Questions on a Small Protein Binder for the Response Regulator MprA

The target is the response regulator MprA from Gammaproteobacteria, possibly one domain of it.

Target sequence: MSINALLIEDDSDLAEAIADYMELDGFEFDFAYNGSAGLNLALEGRYDIILTDINMPKIDGLDVCQSLRHQGVTTPILMLTARDTLQDKIAGFEVGSDDYLVKPFAMEELKVRLMALIRRSQGSVTSLSVADLKLDLDKHQALRDGKLLRLSPVCWRMLVMLVRNSPNVVSKAKLEEAWEDEMPSSDSVKAHLFKLRQVVDAPFDSKLIHTVHGIGVVLHEEPS

Starting binder sequence: MRRRRRAYERRPRRSPARRLFARLFRALVEAAGGSAADLYFVARIYRALRRGDRAEIERLFRER

Every structure and every binding effect discussed here is computed; none has been measured.

1. Q: True or false: E9P + F25M makes the binder a weaker binder of the target?
A: True, and by a wide margin in the predictions, so the starting design remains the current lead. There, Glu9, in the loop before the first helix, pairs backbone to backbone with the target's Phe31, and Phe25, on the first helix, rests against the target's Ala17, Asp20 and Tyr21. The variant yields no trustworthy placement, so its contacts can't be compared. Proline has no backbone N–H, which may suit a backbone-paired position badly, but the two swaps aren't separated.

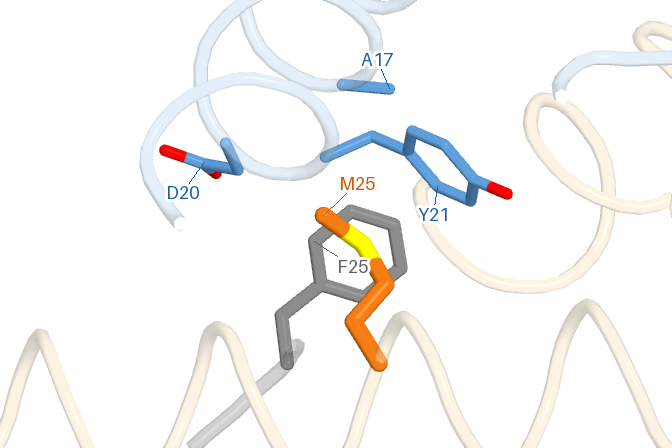
Close-up of F25M, with the old side chain in gray, the new one in orange and the target's Ala17, Asp20 and Tyr21 in blue. Each close-up shows one of several predicted models, with close polar atoms joined by dashes; the text counts only contacts that most of the models share.

2. Q: True or false: the A37G + R47L variant would outperform the current lead in binding the target?
A: False; the two are predicted to tie, and the lead stays. Ala37, in the loop between the helices, gives up its backbone pairing with the target's Met107 when it becomes glycine. On the second helix, Arg47 lies only loosely near the target's Asp13, while Leu47 sits against Asp13 and Glu16. The binder also shifts its pose. Leucine probably gains little from two acidic neighbors, being nonpolar.

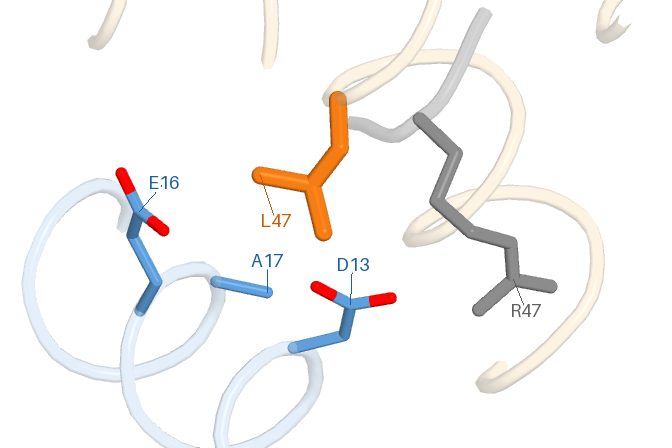
Close-up of R47L, with the target's Asp13, Glu16 and Ala17.

3. Q: Characterise the effect of R6L + R11Y on binding to the target.
A: Neutral: predicted binding hardly moves, and the lead is unchanged. Both positions are in the loop before the first helix. Residue 6 only grazes the target's Tyr33, as arginine or as leucine. Arg11 does more, with a salt bridge to the target's Asp20, packing on Phe29 and Phe31, and a backbone hydrogen bond to Asp30. Tyr11 keeps only that last bond. The contacts don't explain why so visible a loss costs so little.

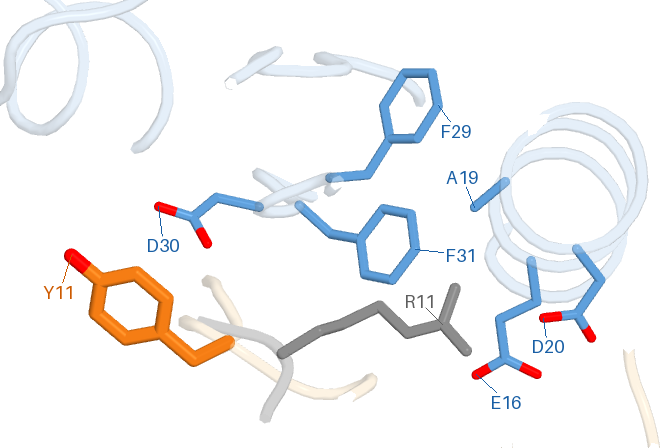
Close-up of R11Y, with the target's Glu16, Ala19, Asp20, Phe29, Asp30 and Phe31.

4. Q: Does A7E + L39V reduce the binder's affinity for the target?
A: No, predicted affinity increases, and both swaps carry forward into a new lead. Residue 7, in the first loop, keeps its backbone pairing with the target's Tyr33 whichever side chain it has. Val39, at the start of the second helix, still packs on Leu14, Ile18, Pro104, Phe105 and Met107, giving up only Lys103, which the neighboring Tyr40 now covers. Valine is smaller but still greasy, which probably suits this largely nonpolar patch. Which swap brings the gain is not known.

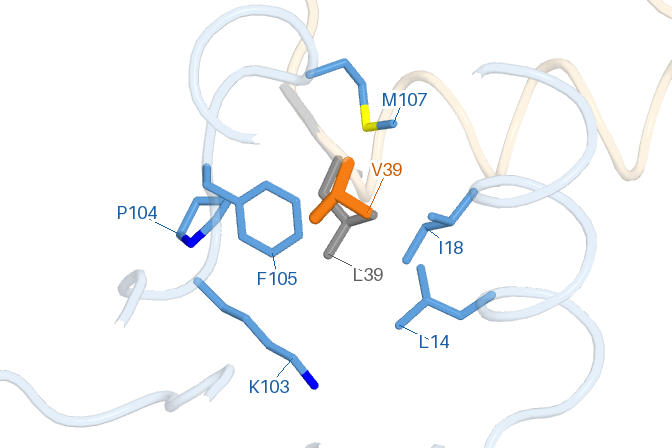
Close-up of L39V, with the target's Leu14, Ile18, Lys103, Pro104, Phe105 and Met107.

5. Q: Would you keep the R11F + Y40A variant or drop it?
A: Drop it; predicted binding suffers badly, and the lead stands. Phe11 keeps the backbone bond to the target's Asp30 but loses the salt bridge to Asp20 and the packing on Phe29 and Phe31. On the second helix, Tyr40 lies against the target's Lys103 and Pro104, and Ala40 holds nothing steadily, probably because it is too small to reach. New salt bridges from Arg18 to Asp20 and from Arg47 to Asp13 don't rescue the prediction.

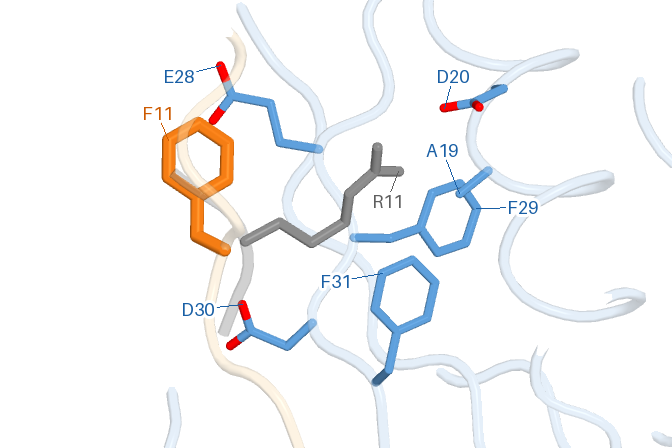
Close-up of R11F, with the target's Ala19, Asp20, Glu28, Phe29, Asp30 and Phe31.

6. Q: True or false: V29L + R50W makes the binder a weaker binder of the target?
A: True, it is predicted to be weaker, so the lead holds. Val29, on the first helix, packs on the target's Tyr21, and Leu29 only skims it. Arg50, on the second helix, has a salt bridge to the target's Glu16; Trp50 has no steady contact, and having no charge it cannot replace that bridge. The pose moves too, and Arg11 trades Asp20 for Glu28 as its salt-bridge partner.

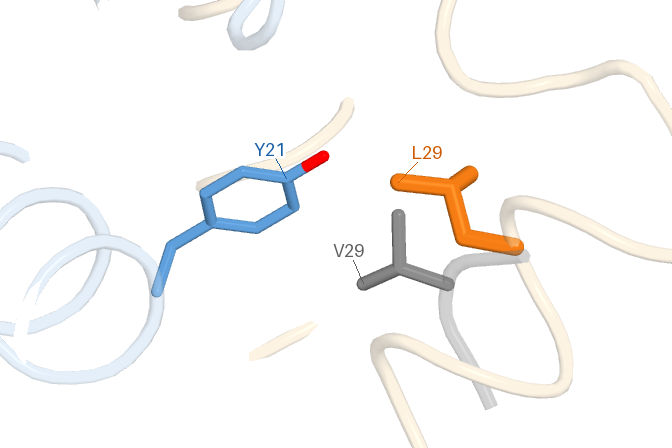
Close-up of V29L, with the target's Tyr21.

7. Q: True or false: the Y8L + A22H variant would outperform the current lead in binding the target?
A: False, it is predicted to underperform heavily, and the lead is kept. In that lead, Tyr8, in the first loop, packs on the target's Leu41, and Ala22, on the first helix, nestles against Glu23 and Leu24. With both swaps made, the model finds no reliable arrangement, so the contacts can't show which one does the damage.

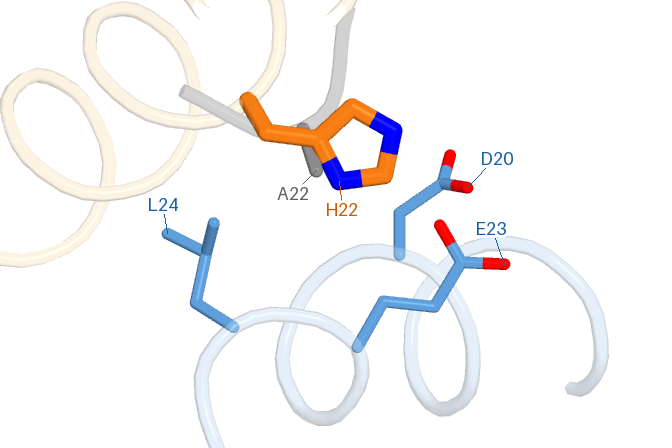
Close-up of A22H, with the target's Asp20, Glu23 and Leu24.

8. Q: Characterise the effect of E7T + R11T on binding to the target.
A: Unfavourable: predicted binding declines, and the lead stays put. Thr7 preserves the backbone pairing with the target's Tyr33. Thr11 makes new side-chain hydrogen bonds to Asp30 and to the backbone of Phe29 and Asp30, yet loses the salt bridge to Asp20 and the packing on Phe29 and Phe31. Threonine is short and uncharged, so it likely covers less here than arginine, though the swap at residue 7 may contribute.

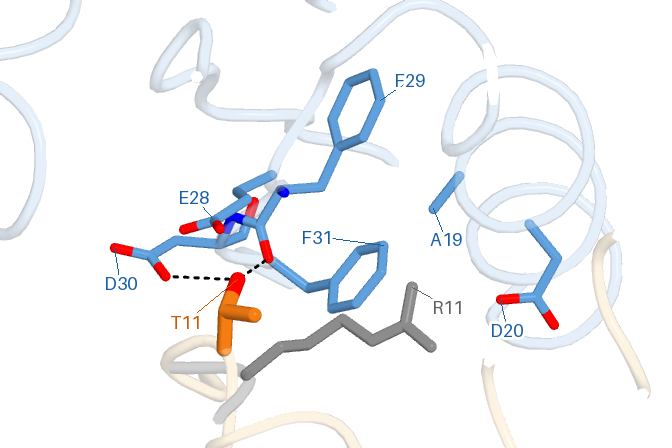
Close-up of R11T, with the target's Ala19, Asp20, Glu28, Phe29, Asp30 and Phe31.

9. Q: Does R6Q + E9V reduce the binder's affinity for the target?
A: No, affinity is predicted to rise, and both swaps join the lead. Gln6 grazes the target's Tyr33 just as arginine does. Glu9 sits uncomfortably near the target's Glu16, also negative. Val9 removes that clash of charge while keeping the backbone pairing with Phe31 and the packing on Phe31 and Tyr33, a plausible source of the gain. Arg50's salt bridge to Glu16 drops out of this model, evidently without spoiling the prediction.

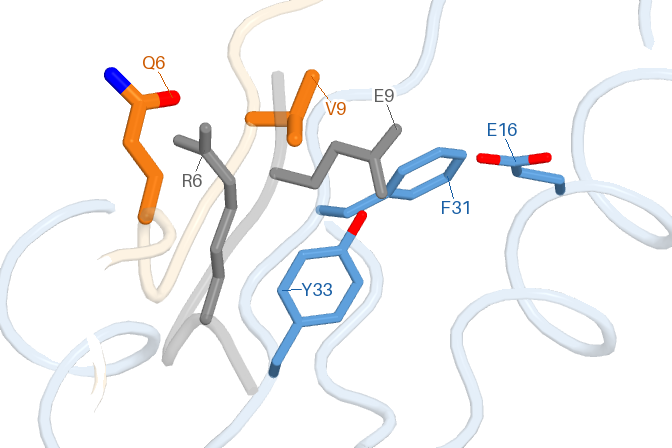
Close-up of E9V and R6Q, with the target's Glu16, Phe31 and Tyr33.

10. Q: Would you keep the Q6L + A37L variant or drop it?
A: Keep it; binding is predicted to improve, and both swaps enter the lead. The contacts don't say why. Leu6 still merely brushes the target's Tyr33. Leu37, between the helices, loses the backbone pairing with Met107 and touches Phe105, Ala106 and Met107 only lightly. Elsewhere, Phe21 lets go of the target's Asp20 and Val42 of Tyr21.

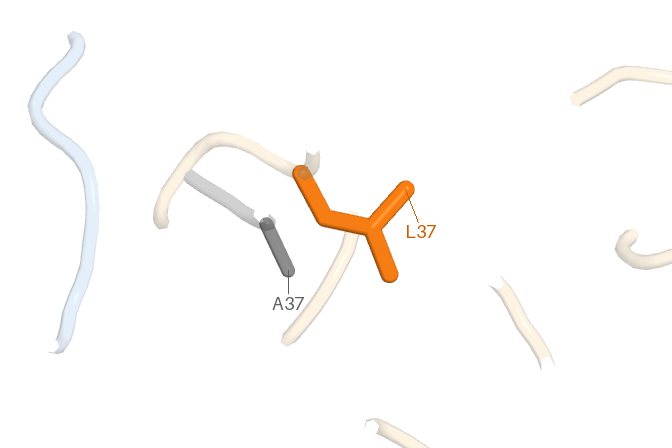
Close-up of A37L, where no target residue is near enough to be drawn.

11. Q: True or false: V9L + R13A makes the binder a weaker binder of the target?
A: True, much weaker by prediction, and the lead is unchanged. Leu9 reproduces every contact of Val9, with Phe31 and Tyr33. Arg13, also in the first loop, hydrogen-bonds to the target's Asn4 and packs on Glu28, and Ala13 does neither. The loss of that long, charged side chain is the likelier cause, though leucine's extra bulk can't be excluded.

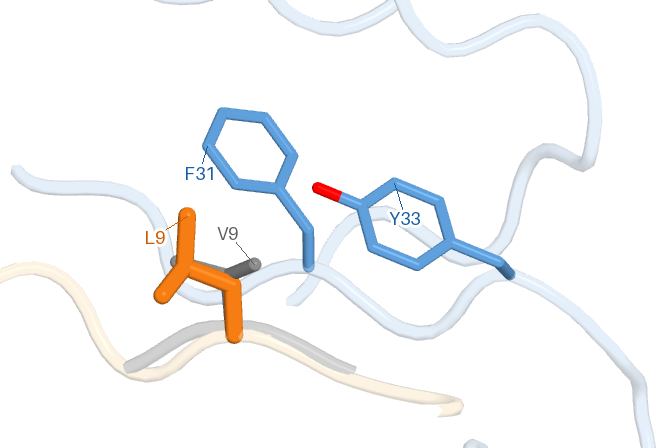
Close-up of V9L, with the target's Phe31 and Tyr33.

12. Q: True or false: the R11F + A36E variant would outperform the current lead in binding the target?
A: False, it is predicted to fall far short, and the lead remains. Phe11 again keeps only the backbone bond to the target's Asp30. Ala36, between the helices, has no steady contact, whereas Glu36 comes close to the target's Glu108, where like charges probably repel. Arg13 also loses its hold on Asn4 and Glu28.

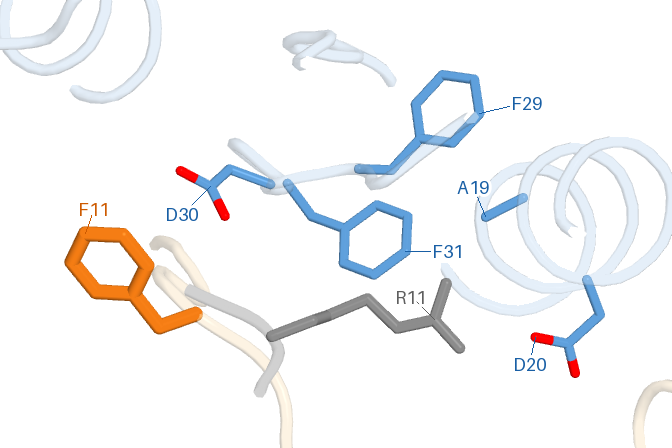
Close-up of R11F, with the target's Ala19, Asp20, Phe29, Asp30 and Phe31.

13. Q: Characterise the effect of Y8V + D38S on binding to the target.
A: Strongly unfavourable, on the computed evidence, so the lead is retained. Val8 still packs on the target's Leu41 and adds Ala32, but it lacks tyrosine's broad aromatic ring, which may matter here. Ser38, just before the second helix, only skims Pro104, where Asp38 packs. Arg18 also loses its salt bridge to Glu28. The swaps can't be told apart.

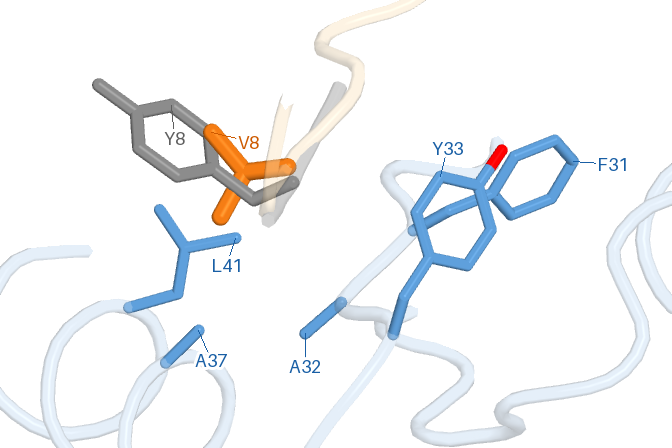
Close-up of Y8V, with the target's Phe31, Ala32, Tyr33, Ala37 and Leu41.

14. Q: Does S35G + V39A reduce the binder's affinity for the target?
A: Yes, affinity is predicted to drop sharply, and the lead stays. Gly35, between the helices, gains backbone bonds to the target's Tyr21, Met107 and Glu108. Ala39 keeps its backbone pairing with Phe105 and its packing on Phe105 and Met107, but no longer reaches Ile18, presumably because it is smaller than valine. Arg13's contacts with Asn4 and Glu28 vanish as well.

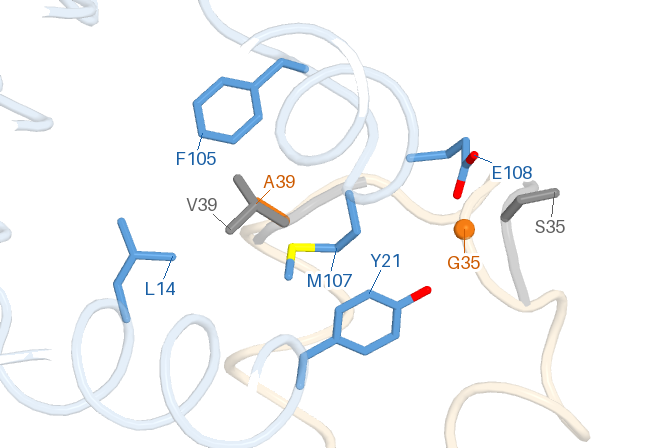
Close-up of V39A and S35G, the old binder laid onto the new pose, with the target's Leu14, Tyr21, Phe105, Met107 and Glu108.

15. Q: Would you keep the E7G + R11F variant or drop it?
A: Drop it; predicted binding is far poorer, and the lead is untouched. Gly7 still pairs through its backbone with the target's Tyr33. Phe11 once more loses the salt bridge to Asp20 and the packing on Phe29 and Phe31. Phenylalanine offers no polar or charged group beside those acids, a likely handicap, but glycine's flexibility could share the blame.

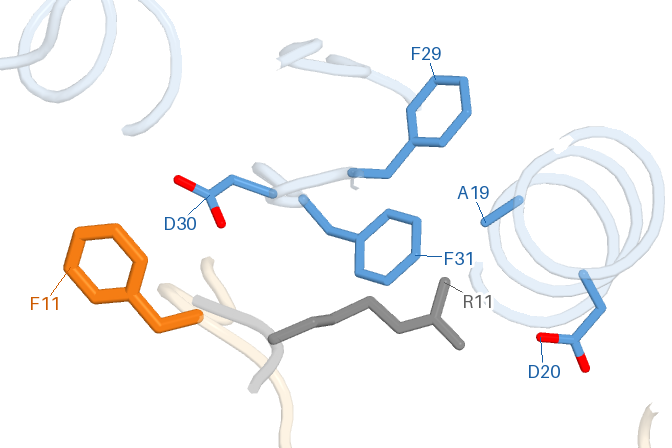
Close-up of R11F, with the target's Ala19, Asp20, Phe29, Asp30 and Phe31.

16. Q: True or false: R10Y + R13F makes the binder a weaker binder of the target?
A: True, far weaker in the predictions, and the lead stands. Arg10, in the first loop, packs on the target's Asp30 and forms a salt bridge with Glu44; Tyr10 just touches Phe31. Phe13 has none of Arg13's contacts with Asn4 and Glu28. The pose shifts, and the backbone pairings of Glu7 and Val9 disappear. Two positive charges leave an acidic stretch of the target, which probably hurts.

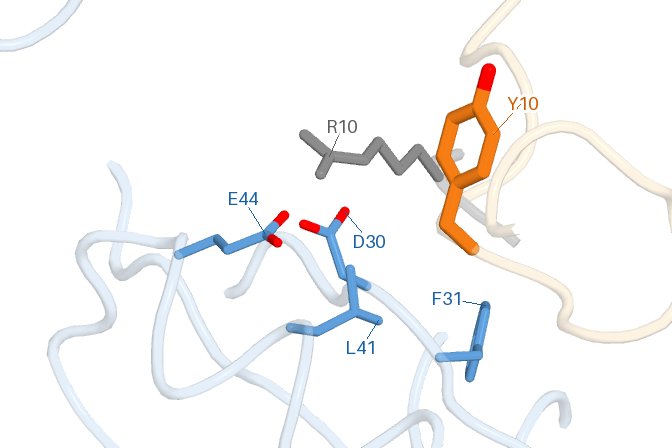
Close-up of R10Y, with the target's Asp30, Phe31, Leu41 and Glu44.

17. Q: True or false: the R5I + D38N variant would outperform the current lead in binding the target?
A: False, it is predicted to do far worse, so the lead is kept. Arg5, near the start of the binder, packs on the target's Tyr33, and Ile5 has no steady contact. Asn38 packs on Pro104 just as Asp38 does. That makes residue 5 the likelier culprit, without proving it, since asparagine also removes a charge.

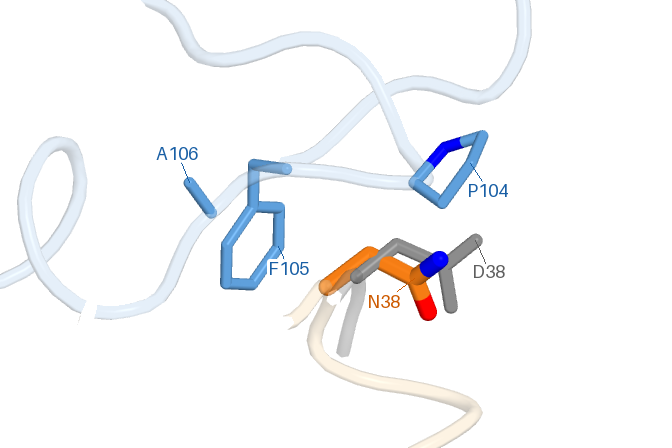
Close-up of D38N, with the target's Pro104, Phe105 and Ala106.

18. Q: Characterise the effect of E7P + R18D on binding to the target.
A: Severely unfavourable, as modelled; the lead survives. Pro7 loses the backbone pairing with the target's Tyr33. Arg18, on the first helix, packs on Asp20 and Glu23 and forms salt bridges with Glu23 and Glu28, and Asp18 holds none of them. A negative side chain among three acids is probably repelled, though Pro7 may add to the harm.

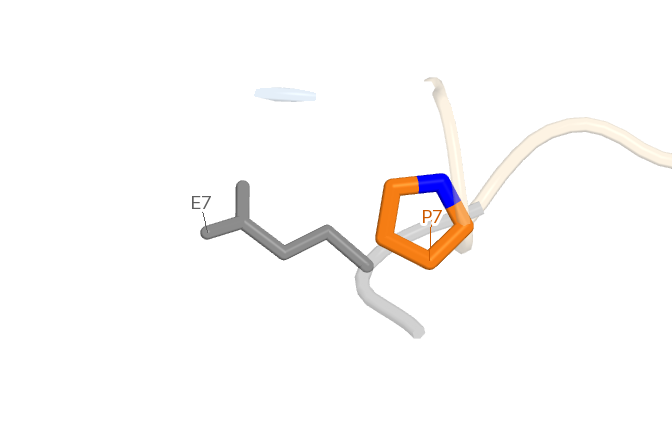
Close-up of E7P, the old binder laid onto the new pose, with no target residue near enough to be drawn.

The overall best is therefore the lead set by Q6L + A37L. It differs from the start by A7E, R6L, E9V, A37L and L39V, and is predicted to bind far better.

Final binder sequence: MRRRRLEYVRRPRRSPARRLFARLFRALVEAAGGSALDVYFVARIYRALRRGDRAEIERLFRER

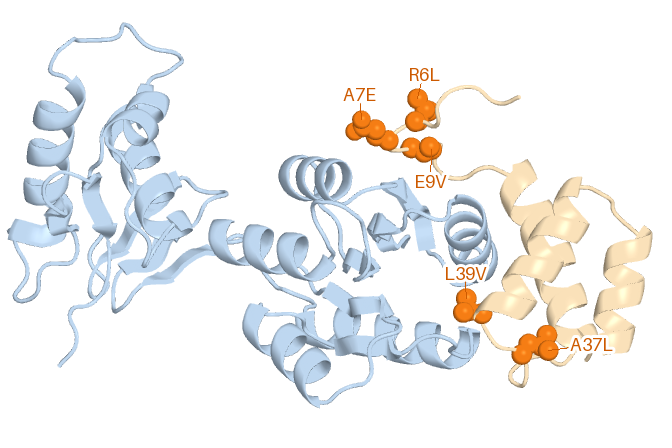
The whole final complex, with the target in pale blue, the binder in pale orange and the side chains that differ from the start as orange spheres.

So what does this target want from a binder? The predictions favor positive side chains in the first loop and along the first helix, facing the target's acids: Arg10 toward Asp30 and Glu44, Arg13 toward Glu28, Arg18 toward Glu23 and Glu28. Each swap away from these comes with a large predicted loss, always alongside a second swap. Arg11 is subtler: tyrosine holds level in one pairing, threonine does worse, and phenylalanine does far worse in all three of its pairings.

The loop backbone also matters, pairing with Phe31 and Tyr33. Proline at residue 7 or 9 goes with heavy predicted losses. At residue 9, valine is favored over glutamate, which sits near Glu16, while leucine remains in doubt because it is tested only beside R13A.

Around Ile18, Phe105 and Met107, the predictions favor a mid-sized greasy side chain at residue 39, with valine in the best design and alanine in a much poorer one. Tyr8 against Leu41, Tyr40 against Lys103 and Pro104, and Phe25 against Ala17 and Tyr21 look worth keeping as aromatics, though none is swapped alone. Tyr46 touches Glu16, Ala17 and Asp20 but is never tested.

What to avoid, then, is added negative charge near Glu108 or the acids around Arg18, and small or uncharged replacements for the loop arginines at 10 and 13. The benefit of Leu37 stays unexplained, and because the swaps come in pairs, most of these lessons are leanings rather than rules.